Q: How can an antibody grip a helical surface where leucines lie among acidic and basic side chains? It has to cover the greasy patches while giving partners to polar groups that lose their water. My target is a helix-turn-helix transcriptional regulator from Methylopumilus.

Target: MLTKTKAFGRALKKIRLKKKLTQEDLSLEAQLARVYISELEYGKKTPSIETVFKLSRALNVRCSKLMDLTEEEFIK

Starting antibody Fv: VH: EVQLVQSGAEVKKPGSSVKVSCKASGYSFSRHVISWVRQAPGQGLEWMGEINLAKGTTYYAQKFQGRVTITADESTSTAYMELSSLRSEDTAVYYCARALILSPNILLYWGQGTLVTVSS VL: NFMLTQPHSVSESPGKTVTISCTRSSGSIDSPNVQWYQQRPGSAPTTVIYRGNQRLSGVPDRFSGSIDSSSNSASLTISGLKTEDEADYYCQSGESSSRVLVFGGGTKLTVL

Structure prediction before any mutation:
């Protein structure tokens, strides 16, 4: 069972790759540092609610979808 | 940081062509979406077209279809906009702008502009 | 095939609040990415607001954007108005896969 932070990181990476974006691409789309995106994907940082909203808007998905994917990773 | 540096001002005669350059830095050029916008003196902003290097596509505003060509050279990280059959009403400042990949209608960073004057 | 309509000019005193409207002629304002650009005299435009209400990094928090679906419009609000806010402001719309970008006619903000 993953931690919640690592589950979020896996969900984020999966949808970024589904959208065919590099971490640099997502950095531009979300207006977040590339290093921070890497830290989120590797489970090194816990995202704030504000960060979750920025990422979901940048990926053109609802926050609820991103959180659904996070729960899916968590229960694996 | 993303920077867009454009070529210098040009004076052209009617019927000729102009090619404005836009050199990008601070991001991998092969992932760029570059949009071109012009502004005639005392007028508003007018979209001309875009090049999406990630998808390999170009799109042109209908008004400029057939007169505008947008290209890029990855080896120099430079986008180009060429406008042919120039008329006096093409006198304007021409801007390039960096757009988002998933939302290319969103322009985030702008070049400094290039004044093109068309006069006889 | 739509238009974005802005007031030609607005003015307000320093320290006060101004709101610049942007009304869409057809289609919905609600889901489009409405952007706001500031252009000071003699300068290139700079992006202030994107996606309706998000500030670009480095833009002061006294700038805010909003959407009103009932009037099919977007608004740029500048509070604590400063003389350096005197500029032309353009709204702009389109979609992520759009082949067309549409700008409003621009609004000249005068700070008196």
């Amino acid at each position: 069972m993953l931690t919640k932070t690592k589950a979020f990181g896996r969900a984020l990476k999966k949808i970024r790759l589904k959208k065919k974006l590099t971490q640099e691409d997502l950095s531009l789309e979300a207006q977040l540092a590339r290093v921070y995106i890497s830290e989120l994907e590797y489970g090194k940082k816990t995202p704030s609610i504000e960060t979750v909203f920025k990422l979901s808007r940048a990926l053109n998905v609802r926050c609820s979808k991103l959180m659904d994917l996070t729960e899916e990773e968590f229960i694996k | 940081e993303v920077q867009l540096v454009q070529s210098g001002a040009e004076v052209k005669k009617p019927g000729s062509s102009v090619k404005v350059s836009c050199k990008a830095s601070g991001y991998s050029f092969s992932r760029h979406v570059i949009s071109w916008v012009r502004q005639a003196p005392g007028q508003g902003l007018e979209w001309m077209g875009e090049i999406n290097l990630a998808k390999g596509t170009t799109y042109y505003a209908q008004k400029f279809q057939g007169r505008v060509t947008i290209t890029a050279d990855e080896s120099t990280s430079t986008a180009y906009m060429e406008l042919s059959s120039l008329r006096s009403e093409d006198t304007a400042v021409y801007y390039c702008a960096r757009a988002l990949i998933l939302s290319p209608n969103i322009l985030l960073y702008w070049g400094q502009g290039t004044l093109v004057t068309v006069s006889s | 095939n739509f238009m974005l309509t802005q007031p030609h000019s607005v003015s307000e005193s320093p320290g006060k609040t101004v709101t610049i409207s942007c009304t869409r002629s057809s289609g919905s304002i609600d889901s489009p990415n409405v952007q706001w650009y500031q252009q000071r005299p003699g300068s290139a435009p700079t992006t202030v607001i994107y996606r309706g209400n998000q500030r670009l990094s480095g833009v002061p928090d006294r700038f805010s954007g909003s959407i009103d679906s009932s009037s099919n419009s977007a608004s740029l609000t500048i509070s604590g108005l400063k003389t350096e806010d005197e500029a032309d402001y353009y709204c702009q719309s389109g979609e992520s896969s759009s082949r067309v970008l549409v700008f409003g006619g621009g609004t000249k903000l005068t700070v008196l």

A: Every structure and outcome here is a computed prediction, untested by experiment. HC and LC mark the binder's heavy and light chains, each numbered sequentially rather than by an antibody scheme.

At the start, HC Leu100, Ile101 and Leu102 in CDR-H3 lie around target Glu29, with target Leu21, Leu28 and Leu59 alongside. HC Arg31 pairs with target Asp25, and the light chain reaches target Gln31 and Arg57. Each round builds on the best design so far, the parent.

Q: Would HC p.Arg31Asn with HC p.Ser103Gly strengthen the grip?

A: No, the predicted grip weakens, and the parent stays. HC Arg31 has a salt bridge to target Asp25 and a hydrogen bond to the target Lys20 backbone, while HC Ser103 grazes target Glu29. The variant has no reliable placement. Lost charge or a looser loop could each be responsible.

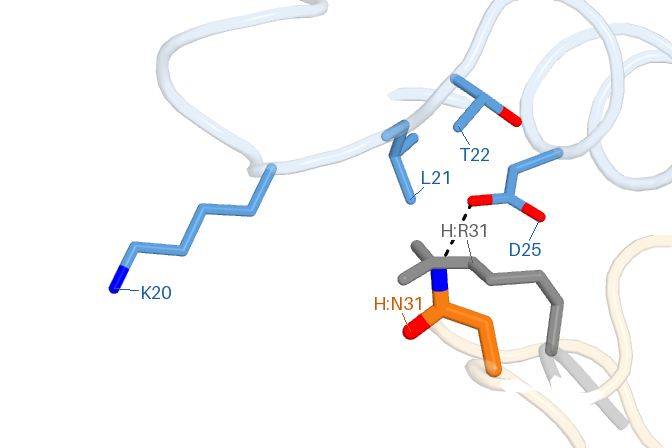
HC p.Arg31Asn, with the old side chain gray, the new one orange, and target Lys20, Leu21, Thr22 and Asp25 blue. Throughout, dashed lines are the polar contacts of just the one model drawn; the text goes by what most predictions agree on, which may be fewer bonds.

Q: What is your verdict on HC p.Leu102Ala: a help, a hindrance, or neither?

A: A predicted hindrance. HC Leu102 nestles against target Lys19, Leu21, Glu29 and Leu59, and with alanine the binding geometry is uncertain. A methyl group probably covers too little of this patch, so leucine stays.

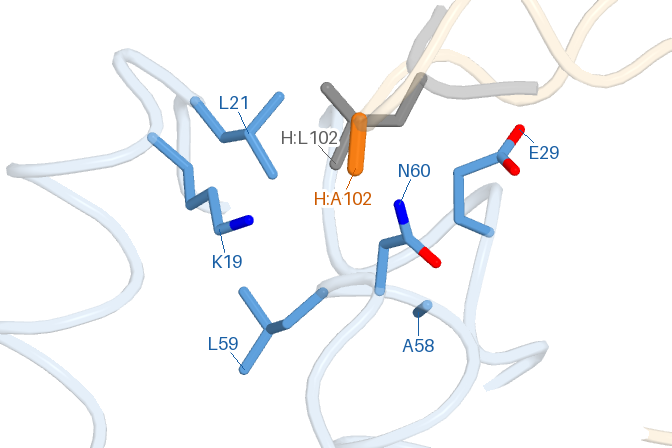
HC p.Leu102Ala beside target Lys19, Leu21, Glu29 and Leu59.

Q: Classify HC p.Tyr27Lys as affinity-enhancing, affinity-reducing, or neutral.

A: Affinity-enhancing in the prediction, and it becomes the parent. In CDR-H1, tyrosine rests against target Glu24, whereas lysine hardly reaches it. A positive charge near that acid may help, although no salt bridge appears.

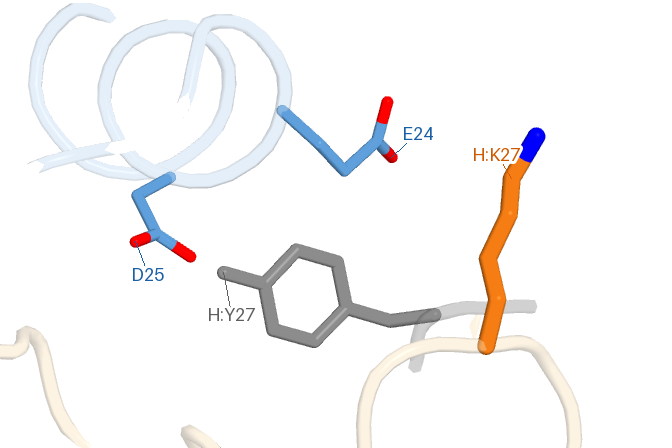
HC p.Tyr27Lys with target Glu24 and Asp25.

Q: I need a binder at least as good as the parent. Does HC p.Lys27Tyr with HC p.Ile101Lys clear that bar?

A: No, it is predicted to fall far short. HC Ile101 touches target Asp25 and hydrogen-bonds through its backbone to target Glu29; the variant cannot be placed confidently. The reversion undoes the previous gain, and lysine at HC 101 probably adds a cost by putting charge where a nonpolar side chain fits.

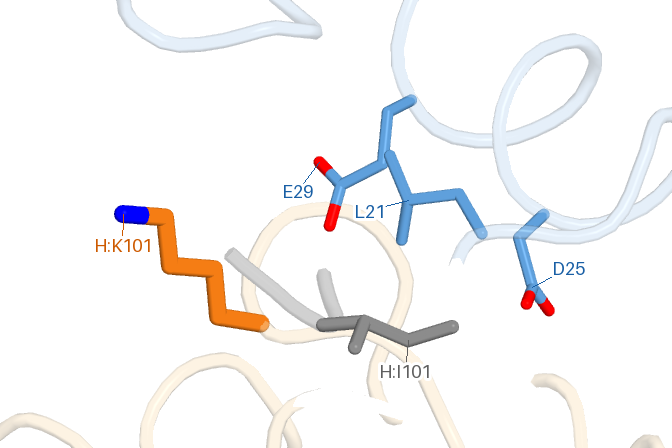
HC p.Ile101Lys with target Leu21, Asp25 and Glu29.

Q: Evaluate LC p.Arg51His against the parent.

A: It probably underperforms, and is not kept. This CDR-L2 arginine leans on target Arg57 and hydrogen-bonds to the target Glu29 backbone. Histidine keeps only the first contact, plausibly because it is shorter.

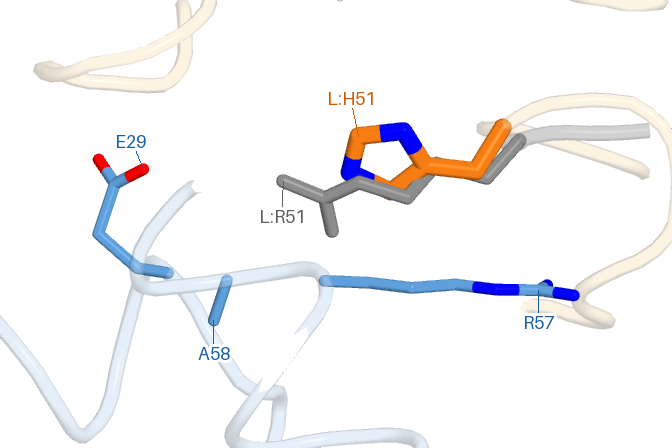
LC p.Arg51His with target Glu29, Arg57 and Ala58.

Q: Would HC p.Arg98Trp strengthen binding?

A: No, modelled binding is much weaker. Either side chain meets target Leu28 from the base of CDR-H3, but with tryptophan, HC Leu102 loses target Lys19 and HC Leu108 loses target Leu28. The bulky ring may displace the loop.

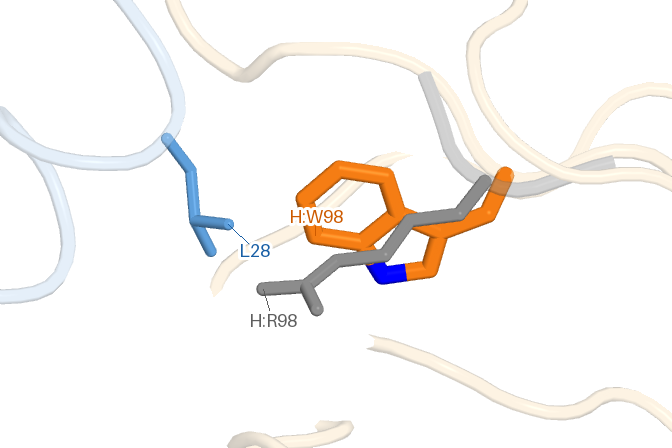
HC p.Arg98Trp beside target Leu28.

Q: Is HC p.Leu100Tyr a help, a hindrance, or neither?

A: A large hindrance, as computed. HC Leu100 fits against target Leu28 and Glu29, and the tyrosine variant finds no dependable arrangement. The space probably cannot accommodate a longer, rigid aromatic side chain.

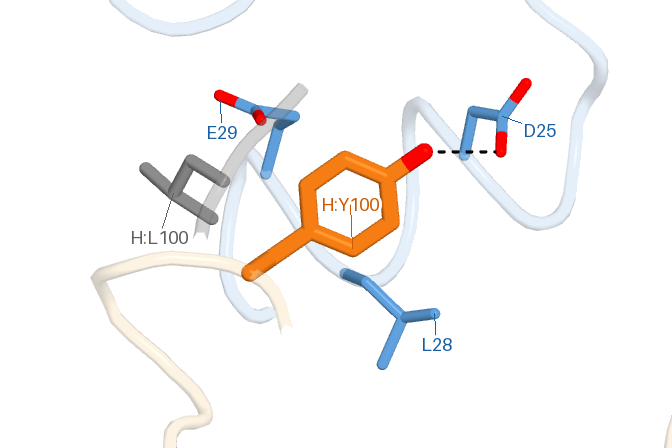
HC p.Leu100Tyr with target Asp25, Leu28 and Glu29.

Q: How would you classify HC p.Ser103Asn with LC p.Tyr50Phe?

A: As predicted to enhance affinity, so both are carried forward. Where serine only brushes target Glu29, HC Asn103 hydrogen-bonds to target Glu29, Asn60 and the Ala58 backbone, and its own backbone also bonds to Glu29. HC Ile101 gains contact with target Leu21, and HC Leu102 gains a backbone hydrogen bond to target Asn60.

In the framework, LC Phe50 lies against target Gln31 as tyrosine does. Asparagine's amide, both donor and acceptor, is an attractive explanation, but neither substitution is tested alone.

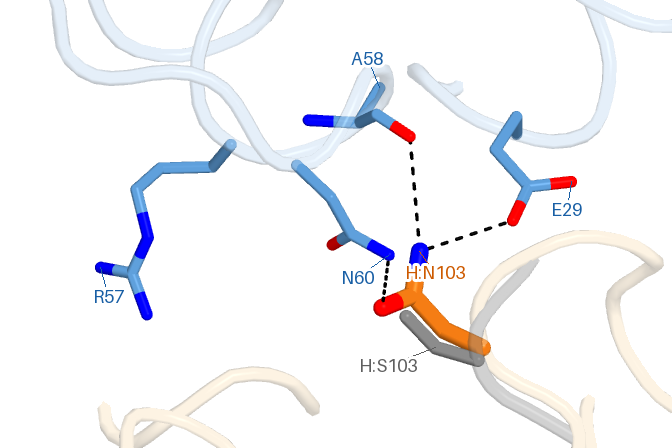
HC p.Ser103Asn with target Glu29, Arg57, Ala58 and Asn60.

Q: Does HC p.Asn52Asp with LC p.Pro32Ser at least match this parent?

A: No, its predicted binding falls short. LC Pro32 in CDR-L1 touches target Arg57, and serine does not hold that contact. HC 52, in CDR-H2, has no lasting contact either way. HC Arg31 picks up target Thr22, but HC Asn103 loses its backbone bond to target Glu29. Either substitution could contribute.

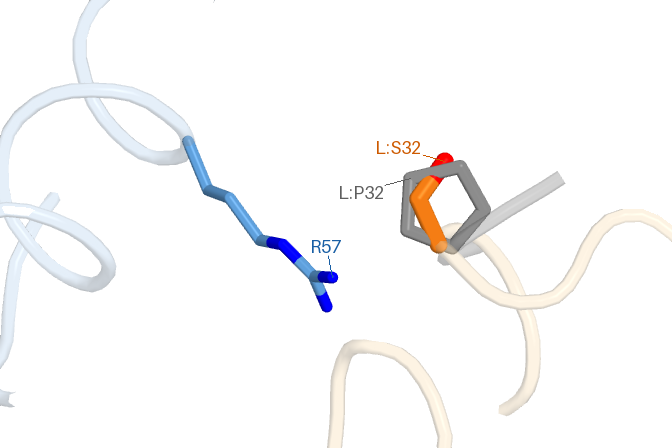
LC p.Pro32Ser with target Arg57.

Q: Evaluate HC p.Ile101Val together with LC p.Gln54Asn.

A: The pair probably underperforms the parent by a wide margin. HC Val101 keeps the backbone bond to target Glu29 but lets go of target Leu21 and Asp25. LC Asn54, in CDR-L2, loses glutamine's contact with target Lys54. The HC Asn103 backbone bond and the LC Pro32 contact also go. Both side chains are a carbon shorter, which suggests lost reach.

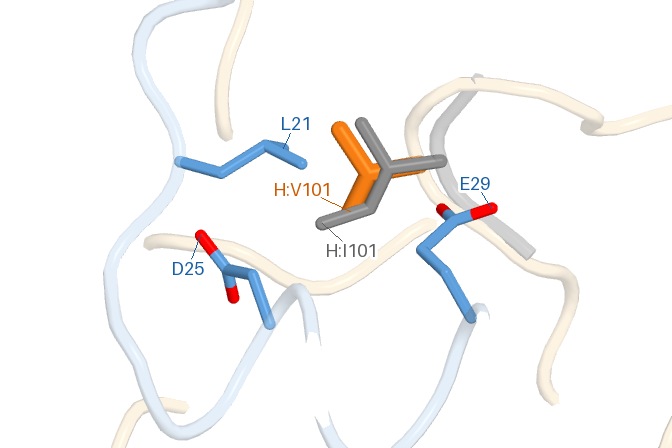
HC p.Ile101Val with target Leu21, Asp25 and Glu29.

Q: Would HC p.Ile101Val with HC p.Leu102Ser tighten the grip?

A: No, the expected grip is far weaker, with no trustworthy binding geometry. In the parent, these neighbours together cover target Lys19, Leu21, Asp25, Glu29 and Leu59. Shrinking both and making one polar probably removes too much hydrophobic surface.

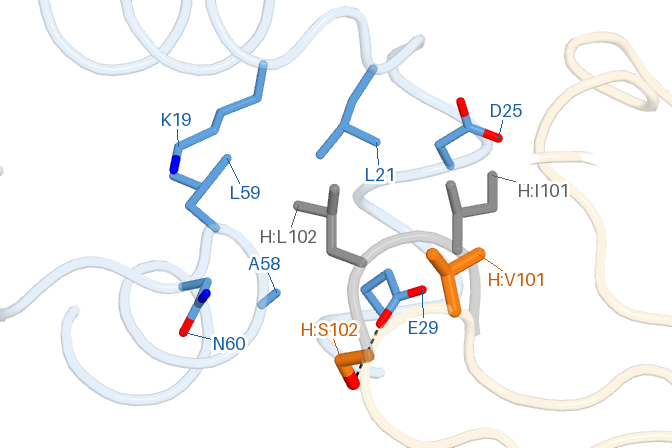
HC p.Ile101Val and HC p.Leu102Ser with target Lys19, Leu21, Asp25, Glu29 and Leu59.

Q: Your verdict on HC p.Arg31Lys with LC p.Phe50His?

A: A hindrance, by prediction. HC Lys31 preserves arginine's bonds to target Asp25 and Lys20, but LC His50 only skims target Gln31, where phenylalanine sits snugly. LC Ser57 gains hydrogen bonds to that glutamine, while LC Arg51 loses its bond to target Glu29 and LC Pro32 leaves target Arg57. The changed contacts are on the light chain, though that does not clear the lysine.

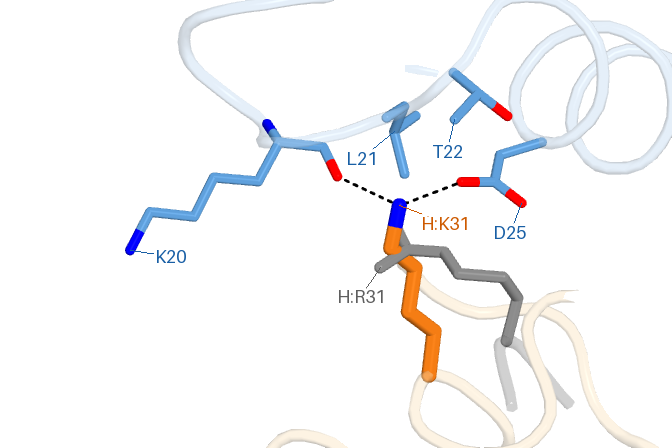
HC p.Arg31Lys with target Lys20, Leu21, Thr22 and Asp25.

Q: Classify HC p.Leu102Ala with LC p.Gln54Met.

A: Strongly affinity-reducing, as modelled. HC Ala102 retains target Leu21 and Glu29 but loses target Lys19, Leu59 and the bond to Asn60. LC Met54 still meets target Lys54. LC Arg51 gains a salt bridge to target Glu29, while the HC Asn103 backbone bond and the LC Pro32 contact disappear. This fits alanine's earlier showing, but methionine's share is unknown.

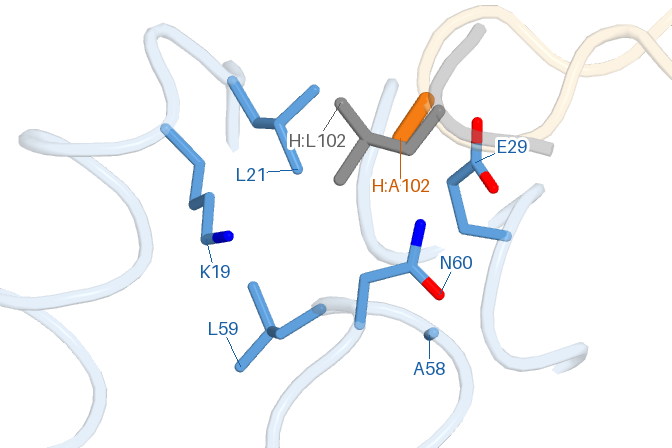
HC p.Leu102Ala with target Lys19, Leu21, Glu29, Leu59 and Asn60.

Q: Does HC p.Asn52Asp alone clear the bar set by the parent?

A: No, it falls short in the prediction. Neither residue touches the target steadily. At target Arg57, LC Asn53 gains a hydrogen bond and LC Pro32 loses contact. The added acid is thus unfavorable by itself, though the contacts do not explain why.

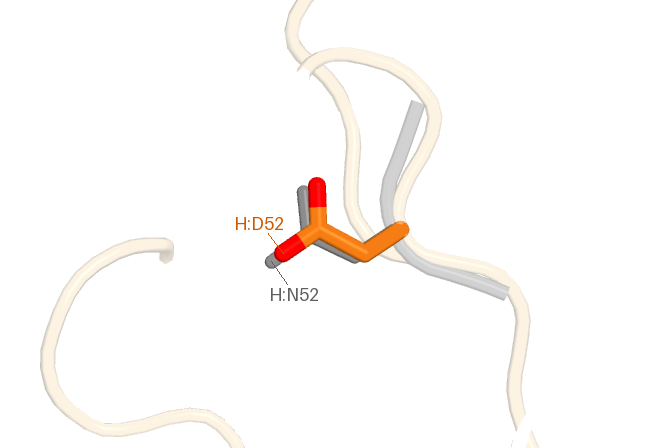
HC p.Asn52Asp, with no target residue near enough to draw.

Q: How does HC p.Leu108Val compare with the parent?

A: It probably matches the parent, which is retained. Leucine at this CDR-H3 position rests on target Leu28, while valine scarcely reaches it, and LC Pro32 slips off target Arg57. Neither contact seems critical.

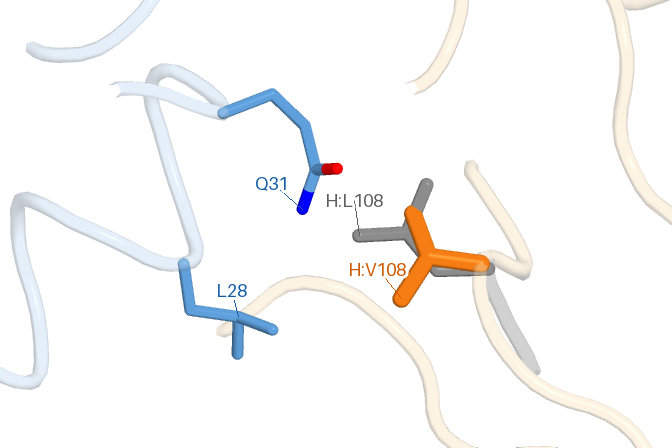
HC p.Leu108Val with target Leu28 and Gln31.

Q: Would HC p.Ile101His strengthen the hold?

A: No, the computed hold weakens greatly. Histidine keeps target Leu21 and the backbone bond to target Glu29 but loses target Asp25. HC Leu102 loses its bond to target Asn60, and HC Asn103 its backbone-mediated bonds with target Glu29 and Ala58. New contacts from HC Arg31 and LC Arg51 do not compensate. A flat, polar ring probably unsettles the loop.

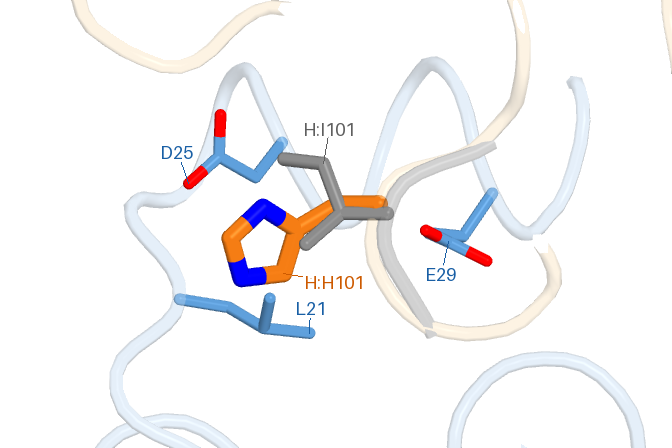
HC p.Ile101His with target Leu21, Asp25 and Glu29.

Q: Is HC p.Ala54Ile with LC p.Arg51His a help, a hindrance, or neither?

A: A predicted help, and both are kept. HC 54, in CDR-H2, has no stable target contact before or after. LC His51 gives up arginine's bond to target Glu29 and contact with target Ala58, but stays against target Arg57 and adds a backbone hydrogen bond to it. LC Asn53 also bonds to that arginine as LC Pro32 leaves it.

Histidine alone is unfavorable in an earlier parent, so the gain may come from the isoleucine, the intervening substitutions, or their combination.

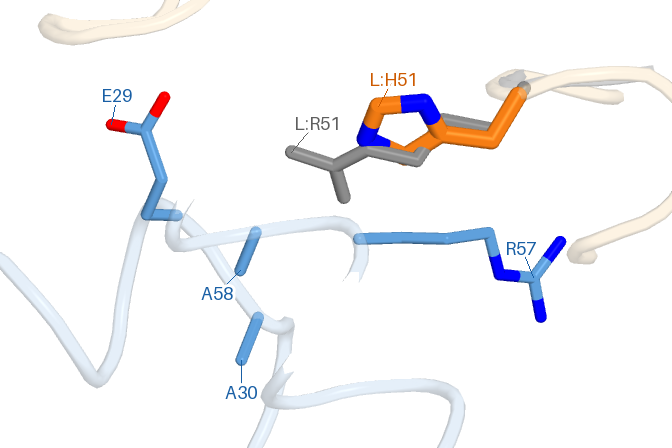
LC p.Arg51His with target Glu29, Ala30, Arg57 and Ala58.

Q: Which design is best overall?

A: That one, predicted to bind far better than the start. It carries HC p.Tyr27Lys, p.Ala54Ile and p.Ser103Asn, with LC p.Tyr50Phe and p.Arg51His.

Final design: VH: EVQLVQSGAEVKKPGSSVKVSCKASGKSFSRHVISWVRQAPGQGLEWMGEINLIKGTTYYAQKFQGRVTITADESTSTAYMELSSLRSEDTAVYYCARALILNPNILLYWGQGTLVTVSS VL: NFMLTQPHSVSESPGKTVTISCTRSSGSIDSPNVQWYQQRPGSAPTTVIFHGNQRLSGVPDRFSGSIDSSSNSASLTISGLKTEDEADYYCQSGESSSRVLVFGGGTKLTVL

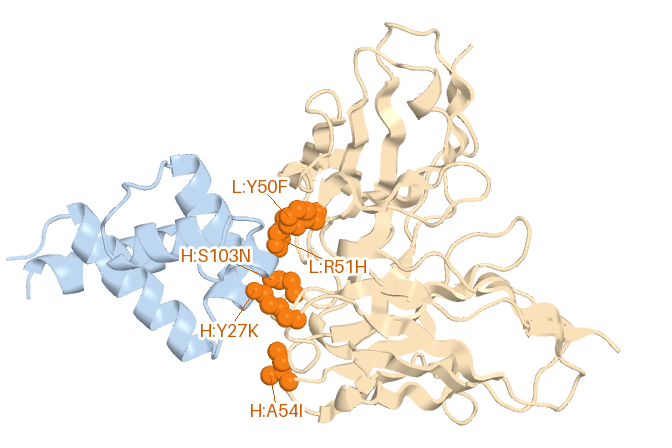
The whole final complex, with the target pale blue, the binder pale orange, and side chains that differ from the start as orange spheres.

Q: So what does this target want from a binder?

A: The predictions favor a CDR-H3 that combines fitted aliphatic side chains with hydrogen bonds to target Glu29. HC Leu100, Ile101 and Leu102 supply the nonpolar surface, HC Arg98 flanks target Leu28, and an amide at HC 103 links target Glu29, Ala58 and Asn60.

Around that core, the favored design has positive charges at HC 27 and 31 near target Glu24 and Asp25, a phenyl ring at LC 50 on target Gln31, and LC His51 and Asn53 on target Arg57, although that histidine's value appears to depend on context.

The predictions argue against bulky aromatics at HC 98 or 100, charged or polar replacements at HC 101, a small residue at HC 102, and aspartate at HC 52. Shortening HC 101 is also suspect, though seen only in pairs, whereas HC 108 tolerates valine.